Side-chain replacements in a minibinder against a HicB-like antitoxin

The starting design is a helical minibinder of 77 residues that rests mainly through its third and fourth helices on the target, a bacterial protein containing a HicB-like antitoxin domain. All structures and outcomes here are computed, so statements about binding describe predicted interface quality, untested by experiment.

Target sequence: MRYPVVLHKDIDSDFGIAAPDIPGCFSAGSTVDEAINNLREAIDCHLELLAEDGNLAPPASTVDLHISDPDYDNGIWAYVDIDVTPYLGKSEKVNVSLPALLIKQIDGLVSDGKAKSRSAYLAESAVINISTG

Starting design: SEEEEVAEFIRRLLEEAVEYLVEEEGMEEEEAEEFVENLGRYAGRSLEIAVRQDPKMAARTALKNFASVYRRRRRRR

Structure prediction before any mutation:
């Protein structure tokens, strides 16, 4: 899932960084790269705590939704890719029936290295659809 | 005022962060106080935004964030 992030630097500070779509998520770094890496860890921590509370990762938006908010004035915007599947809880084995053509296409993606496994592809697809409504 | 309430919440959060770094990360108290004070200034606007958005979540994860930054910077020393 791709989250927009915003950096700010005051005269006497390093780069502060926040994720507008993940309330309460912030970090900092002495460089832009460090701030981004630290924020990725902060997002993982937030998503882990949300999962412990039984909540899915918040839906990602775009910079367009936040650019007019005065809290983010003069910010430097970037996007970070976060793998949210670890925050879905423990895996359980379930038996399901799926259309054969769909299974073949999913297994093709796994074979091409575009998905980690059938199970991972199904879980990721479900998260995306649940998060977007 | 909301600005005063946010400032007081941040001050208390930074005090708790000092205690956490001393007890869980083994920092000397004076070192932890300096580190947290500087990191609070470093995060600046971003910390204020986070607290206004969700003070509960900001507090729950801030201690781990400060510890993560400390461990990364210590490795470079």
């Amino acid at each position: 899932m791709r989250y927009p992030v915003v950096l700010h630097k005051d005269i006497d500070s390093d780069f502060g960084i926040a994720a507008p779509d993940i309330p309460g998520c912030f970090s900092a770094g002495s460089t832009v790269d460090e701030a981004i890496n630290n924020l990725r860890e902060a997002i993982d921590c937030h998503l882990e705590l949300l999962a412990e509370d039984g909540n899915l990762a918040p839906p990602a938006s775009t910079v367009d939704l936040h650019i007019s908010d005065p809290d983010y004035d003069n910010g430097i915007w970037a996007y970070v890719d976060i793998d949210v599947t670890p925050y879905l809880g423990k895996s359980e084995k379930v038996n399901v029936s799926l259309p054969a053509l769909l299974i073949k296409q999913i297994d093709g993606l796994v074979s091409d290295g575009k998905a980690k496994s059938r199970s991972a592809y199904l879980a990721e697809s479900a998260v995306i659809n649940i998060s977007t409504g | 005022s909301e600005e005063e309430e946010v400032a007081e919440f941040i001050r208390r959060l930074l005090e708790e962060a000092v205690e956490y770094l001393v007890e869980e990360e083994g920092m000397e108290e004076e070192e932890a106080e300096e580190f947290v004070e500087n990191l609070g200034r470093y995060a600046g606007r971003s910390l204020e935004i986070a607290v206004r958005q969700d003070p509960k979540m900001a507090a729950r994860t801030a201690l781990k964030n400060f510890a993560s930054v400390y461990r990364r910077r210590r490795r470079r020393r």

At the centre, the binder's Ala43, Leu47, Ala50, Ala62 and Phe66 gather around target Phe26. Helix 3 crosses a target strand and reaches the loop bearing target Asp71 and Tyr72. Helix 4 lies along the target helix that carries Asn38, Glu41 and His46.

1. Binder Arg52, in helix 3, forms a salt bridge with target Asp71. Does R52N reduce predicted binding to the target? Result: No, binding holds. Asn52 has no lasting partner, while binder Arg45 trades its hydrogen bond to target His8 for bonds to the backbone of Pro70 and Asp71. That rearrangement may offset the lost bridge. The starting design remains the best design so far.

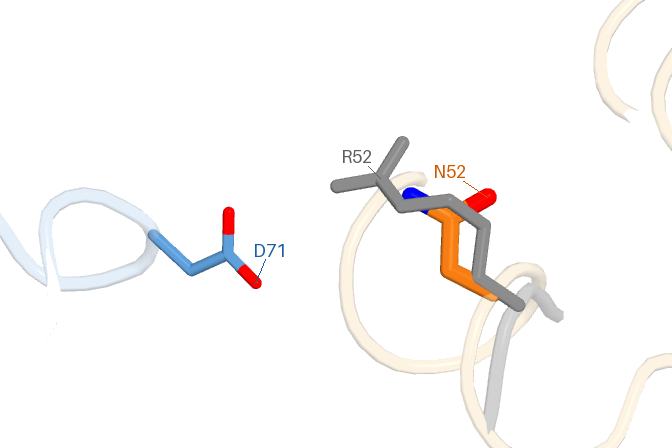
R52N beside target Asp71, with the old side chain gray, the new one orange and target residues blue, as in all close-ups. Only one of the repeated predictions is pictured each time, with dashes for its possible hydrogen bonds; the text goes by what most predictions agree on, which may be fewer bonds.

2. Binder Ile49, also in helix 3, leans against target Asp71 and Tyr72. Is modelled binding enhanced by the I49Q mutant? Result: No, it is diminished. Gln49 meets target Pro23 instead, the binder shifts, and its Tyr42 leaves target Ser13 and Asp14. The branched, nonpolar isoleucine probably seats this helix better than a flexible amide can, and it stays.

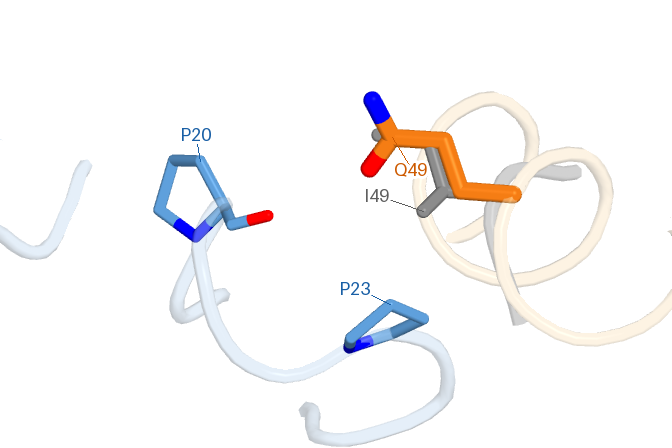
I49Q with target Pro20 and Pro23, the two binders superimposed.

3. In helix 4, binder Asn65 hydrogen-bonds to the backbone of target Phe26 and touches Ala42. Which direction does predicted binding move with N65P? Result: Downward. The mutant cannot be placed reliably on the target. Proline lacks the side-chain amide and tends to kink a helix, either of which could be responsible. The replacement is dropped.

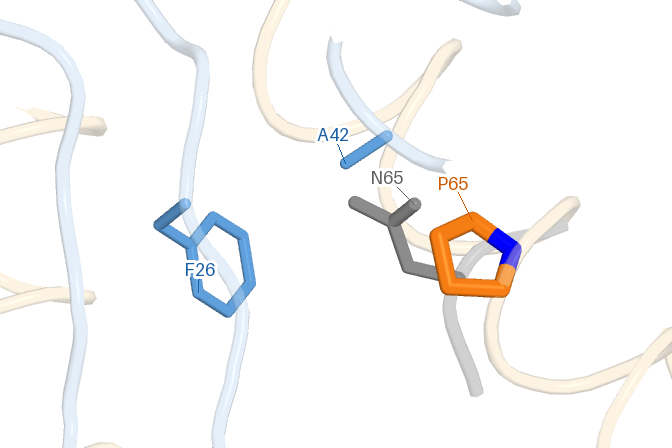
N65P with target Phe26 and Ala42.

4. Binder Leu63 belongs to helix 4 but has no consistent contact with the target. How is the L63I mutant expected to fare against the best design so far? Result: It fares about equally. Ile63 does not engage the target either, so this exchange of similar nonpolar residues presumably leaves the interface undisturbed. Leucine stays.

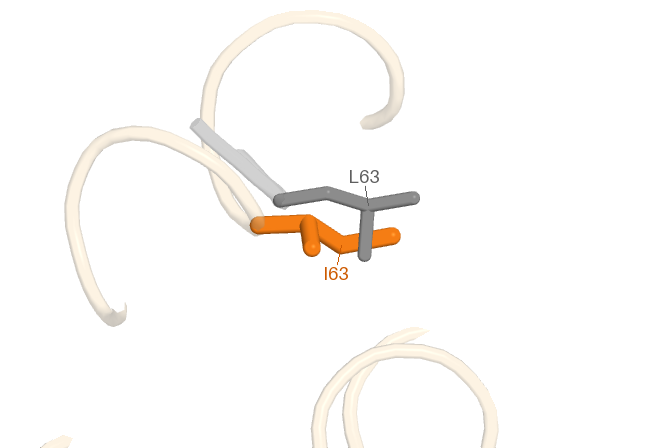
L63I, with no target residue near enough to draw.

5. Binder Lys64, in helix 4, only grazes target Cys45. If we swap in K64F, is the binder predicted to hold on any differently? Result: Not really; it holds much as before. Phe64 settles against Cys45, while binder Asn65 loses its contact with target Ala42. The gain and loss may cancel, and lysine is retained.

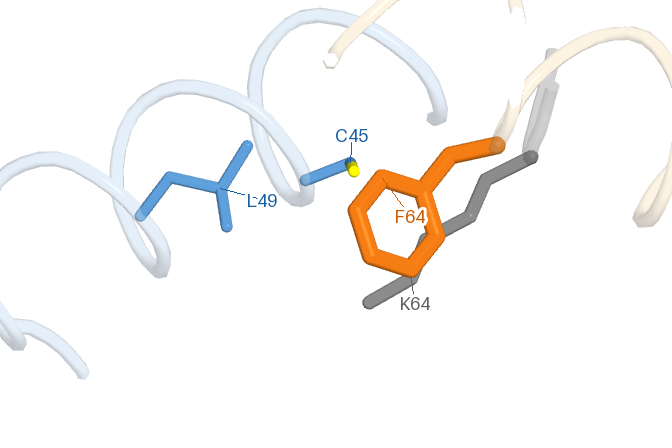
K64F with target Cys45 and Leu49.

6. Binder Asp54 sits in the loop between helices 3 and 4, against target Pro23. Does D54Y reduce computed binding? Result: Yes, it reduces it sharply, and no trustworthy bound arrangement emerges. The large ring may crowd the turn, or the turn may need aspartate, which often stabilizes the start of a helix. Asp54 stays.

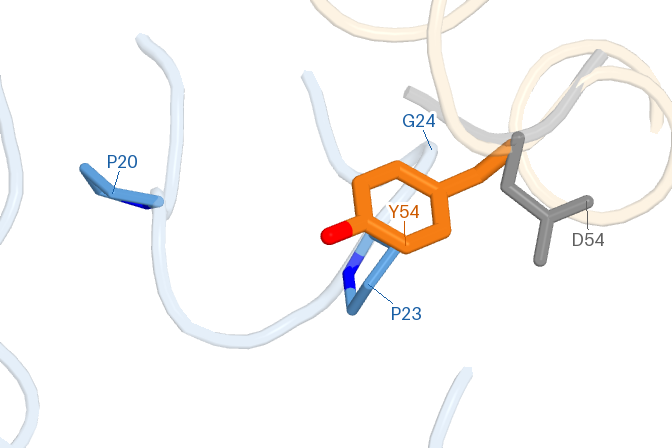
D54Y in an overlay with target Pro20, Pro23 and Gly24.

7. Binder Ala50, in helix 3, rests on target Gly24 and Phe26. Is predicted binding enhanced by the A50M mutant? Result: No, it is greatly diminished. The binder finds no dependable position. A likely reading is that the helix approaches the target so closely here that little more than a methyl group fits. Alanine is kept.

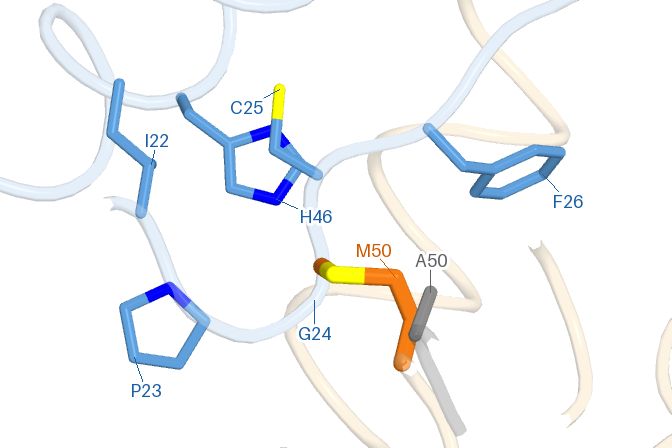
A50M in an overlay with target Pro23, Gly24, Cys25, Phe26 and His46.

8. Binder Tyr42, in helix 2, lies against the target's loop residues Ser13 and Asp14. Which direction does modelled binding move with Y42M? Result: Upward. Met42 still touches Asp14, adds a backbone-to-backbone hydrogen bond with it, and reaches Ala28 and Gly29 on a target strand. The slimmer, flexible side chain probably tucks against that strand and lets the backbones approach. Elsewhere, binder Lys64 gains contact with target Leu49, while binder Thr61 leaves target Cys45 and binder Arg73 loses its salt bridge to Asp14. This mutant becomes the best design so far.

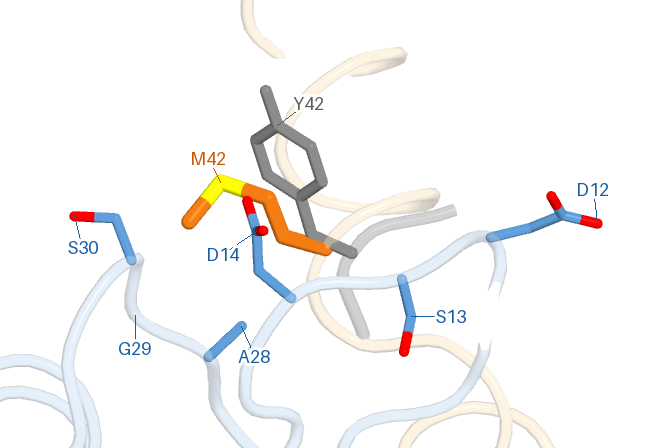
Y42M with target Ser13, Asp14, Ala28 and Gly29.

9. Binder Ser46, in helix 3, nestles against target Gly16 and Ile17 and hydrogen-bonds to their backbone. How is S46G predicted to fare when added to the Y42M design? Result: It fares worse. Gly46 merely brushes target Ile17, Ala18 and Phe26, and binder Arg52 loses its bridge to target Asp71. The missing hydroxyl probably costs an anchor on the strand, and glycine may also loosen the helix. Serine stays.

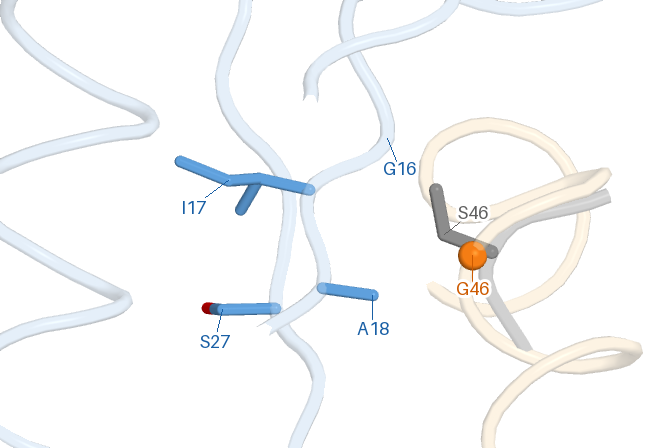
S46G with target Gly16, Ile17, Ala18 and Ser27.

10. Binder Arg45, in helix 3, now touches target His8, pairs with Asp10 and hydrogen-bonds to the backbone of Asp73. If we swap in R45K, does the computed hold change? Result: Not really. Lys45 keeps His8, and both touches target Asp71 and bonds to its backbone, while a few helix 4 contacts rearrange. This acidic region seems to offer a long, positive side chain alternative partners. Arginine is carried forward.

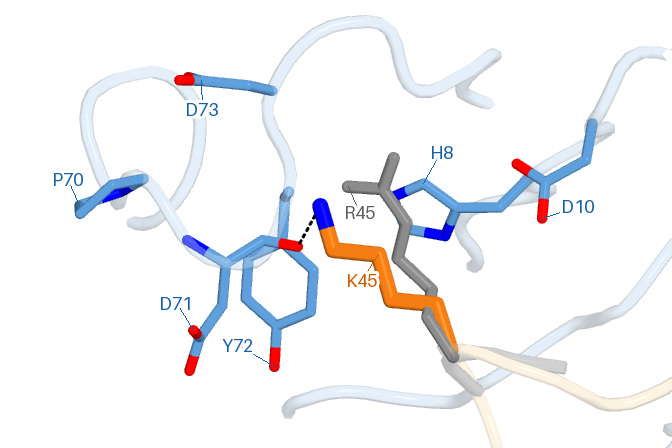
R45K with target His8, Asp10, Asp71 and Asp73.

11. Binder Val69, in helix 4, makes only glancing contact with target Asn38. Does V69S reduce predicted binding? Result: Yes, it reduces it. Ser69 has no stable target contact, but so small a change hardly explains the outcome. Valine may help the binder's own packing, and it is kept.

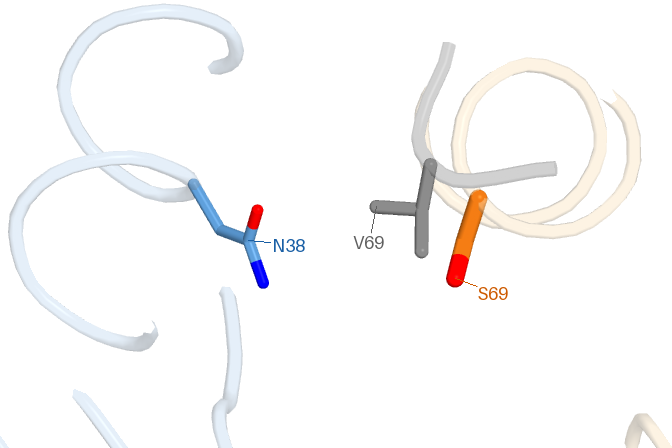
V69S with target Asn38.

12. Return to binder Asp54, the loop residue touching target Pro23. Is modelled binding enhanced by the D54L mutant? Result: No, it is severely diminished, and the binder's placement becomes uncertain. Leucine and tyrosine both add bulk and remove the carboxylate, which suggests that this turn needs something small, polar or charged. Aspartate remains.

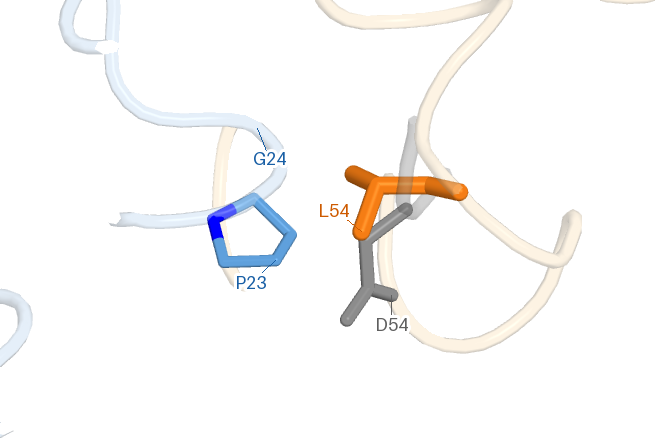
D54L with target Pro23 and Gly24.

13. Consider again binder Ala50, whose methyl group meets target Gly24 and Phe26. Which direction does expected binding move with A50L? Result: Steeply downward. No convincing complex is predicted. Branched leucine fails as flexible methionine does, which strengthens the inference that space is the limit here. The replacement is discarded.

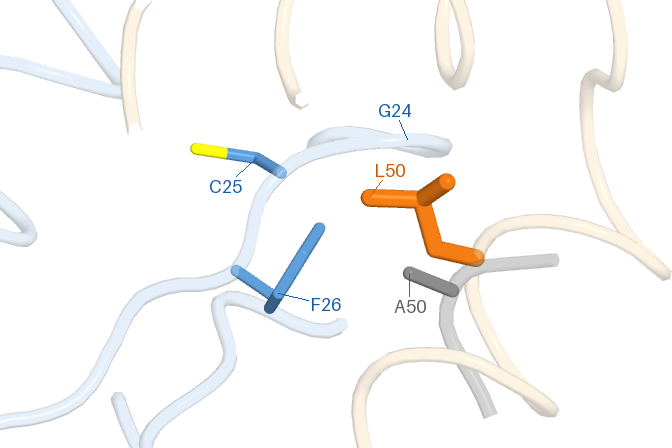
A50L with target Gly24, Cys25 and Phe26.

14. Binder Gln53, at the end of helix 3, touches target Pro23 and hydrogen-bonds to Tyr72 and the backbone of Pro20 and Gly24. How is the Q53K mutant predicted to fare against the best design so far? Result: It fares better. Lys53 gives up those hydrogen bonds but keeps Pro23, lies against target Asp71 and forms salt bridges with Asp69 and Asp71. A positive charge apparently suits this acidic loop better than a neutral amide. Y42M/Q53K is now the best design so far.

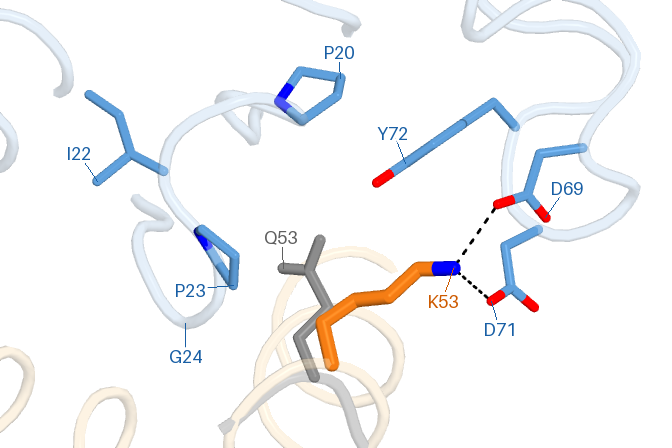
Q53K with target Pro20, Pro23, Gly24, Asp69, Asp71 and Tyr72.

15. In this design, binder Asn65 hydrogen-bonds to target Ser27 and touches Ala42. If we swap in N65H, is the binder expected to hold on any differently? Result: Yes, it holds on better. His65 keeps both contacts and also meets target Asn38 and Glu41. Binder Thr61 and Lys64 gain packing against target His46 and Glu48 respectively, though binder Met57 leaves target Leu49. The ring plausibly fills more of the space between the target's strand and helix while preserving the hydrogen bond. N65H is carried forward.

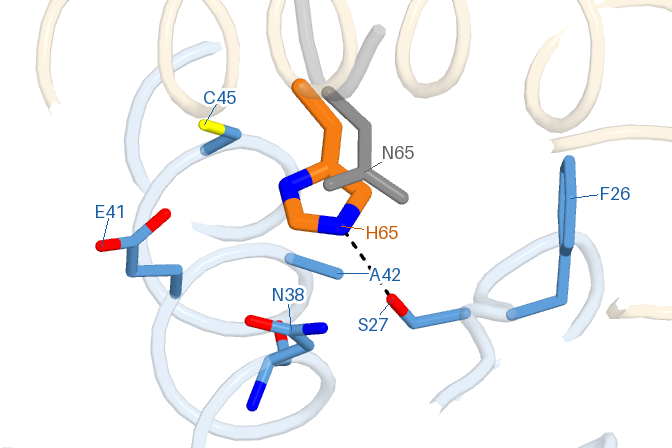
N65H with target Ser27, Asn38, Glu41 and Ala42.

16. Binder His65 now links target Ser27 with Asn38, Glu41 and Ala42. Does H65E reduce predicted binding? Result: Yes, by a large margin. The binder adopts a different pose, in which Glu65 bonds to the backbone of target Gly24 and lies against Gly24 and Phe26. Repulsion from target Glu41 may disfavor the earlier seating. Histidine stays.

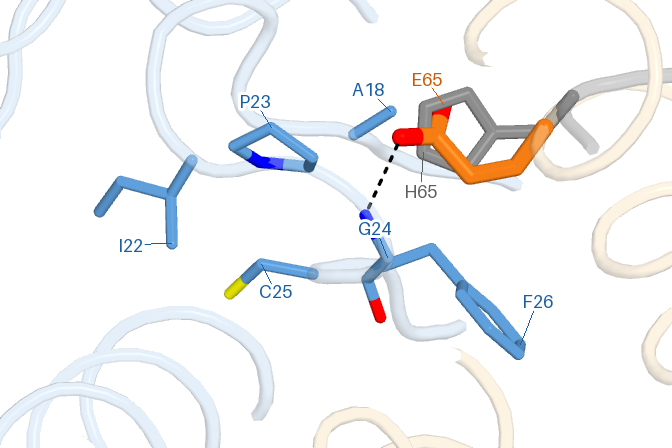
H65E with target Pro23, Gly24, Cys25 and Phe26, the two binders superimposed.

The best design overall is Y42M/Q53K/N65H. Its interface is modelled with confidence, and its predicted binding is far better than that of the starting design.

Final design: SEEEEVAEFIRRLLEEAVEYLVEEEGMEEEEAEEFVENLGRMAGRSLEIAVRKDPKMAARTALKHFASVYRRRRRRR

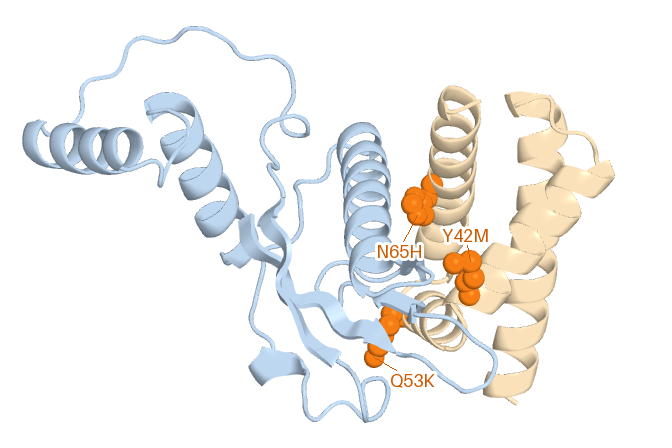
The whole final complex, with the target pale blue, the binder pale orange and the side chains that differ from the start as orange spheres.

What, then, does this target want from a binder? The predictions favor a closely fitted nonpolar centre around target Phe26, with a small alanine at binder position 50. Binder Ala43, Leu47, Ala62 and Phe66 complete that centre, though no mutant tests them. Nearby, they favor serine at binder position 46 to bond to the target's strand, isoleucine at 49 to seat helix 3, and aspartate at 54 in the turn.

Around that centre, the predictions favor a flexible, nonpolar methionine at binder position 42, a positive lysine at 53 facing target Asp69 and Asp71, and a histidine at 65 that both packs and hydrogen-bonds. Binder positions 45, 52, 63 and 64 each tolerate the one replacement tried, without gain. The predictions argue against bulky hydrophobic residues at 50 or 54, glycine at 46, glutamine at 49, serine at 69, and proline or a negative glutamate at 65.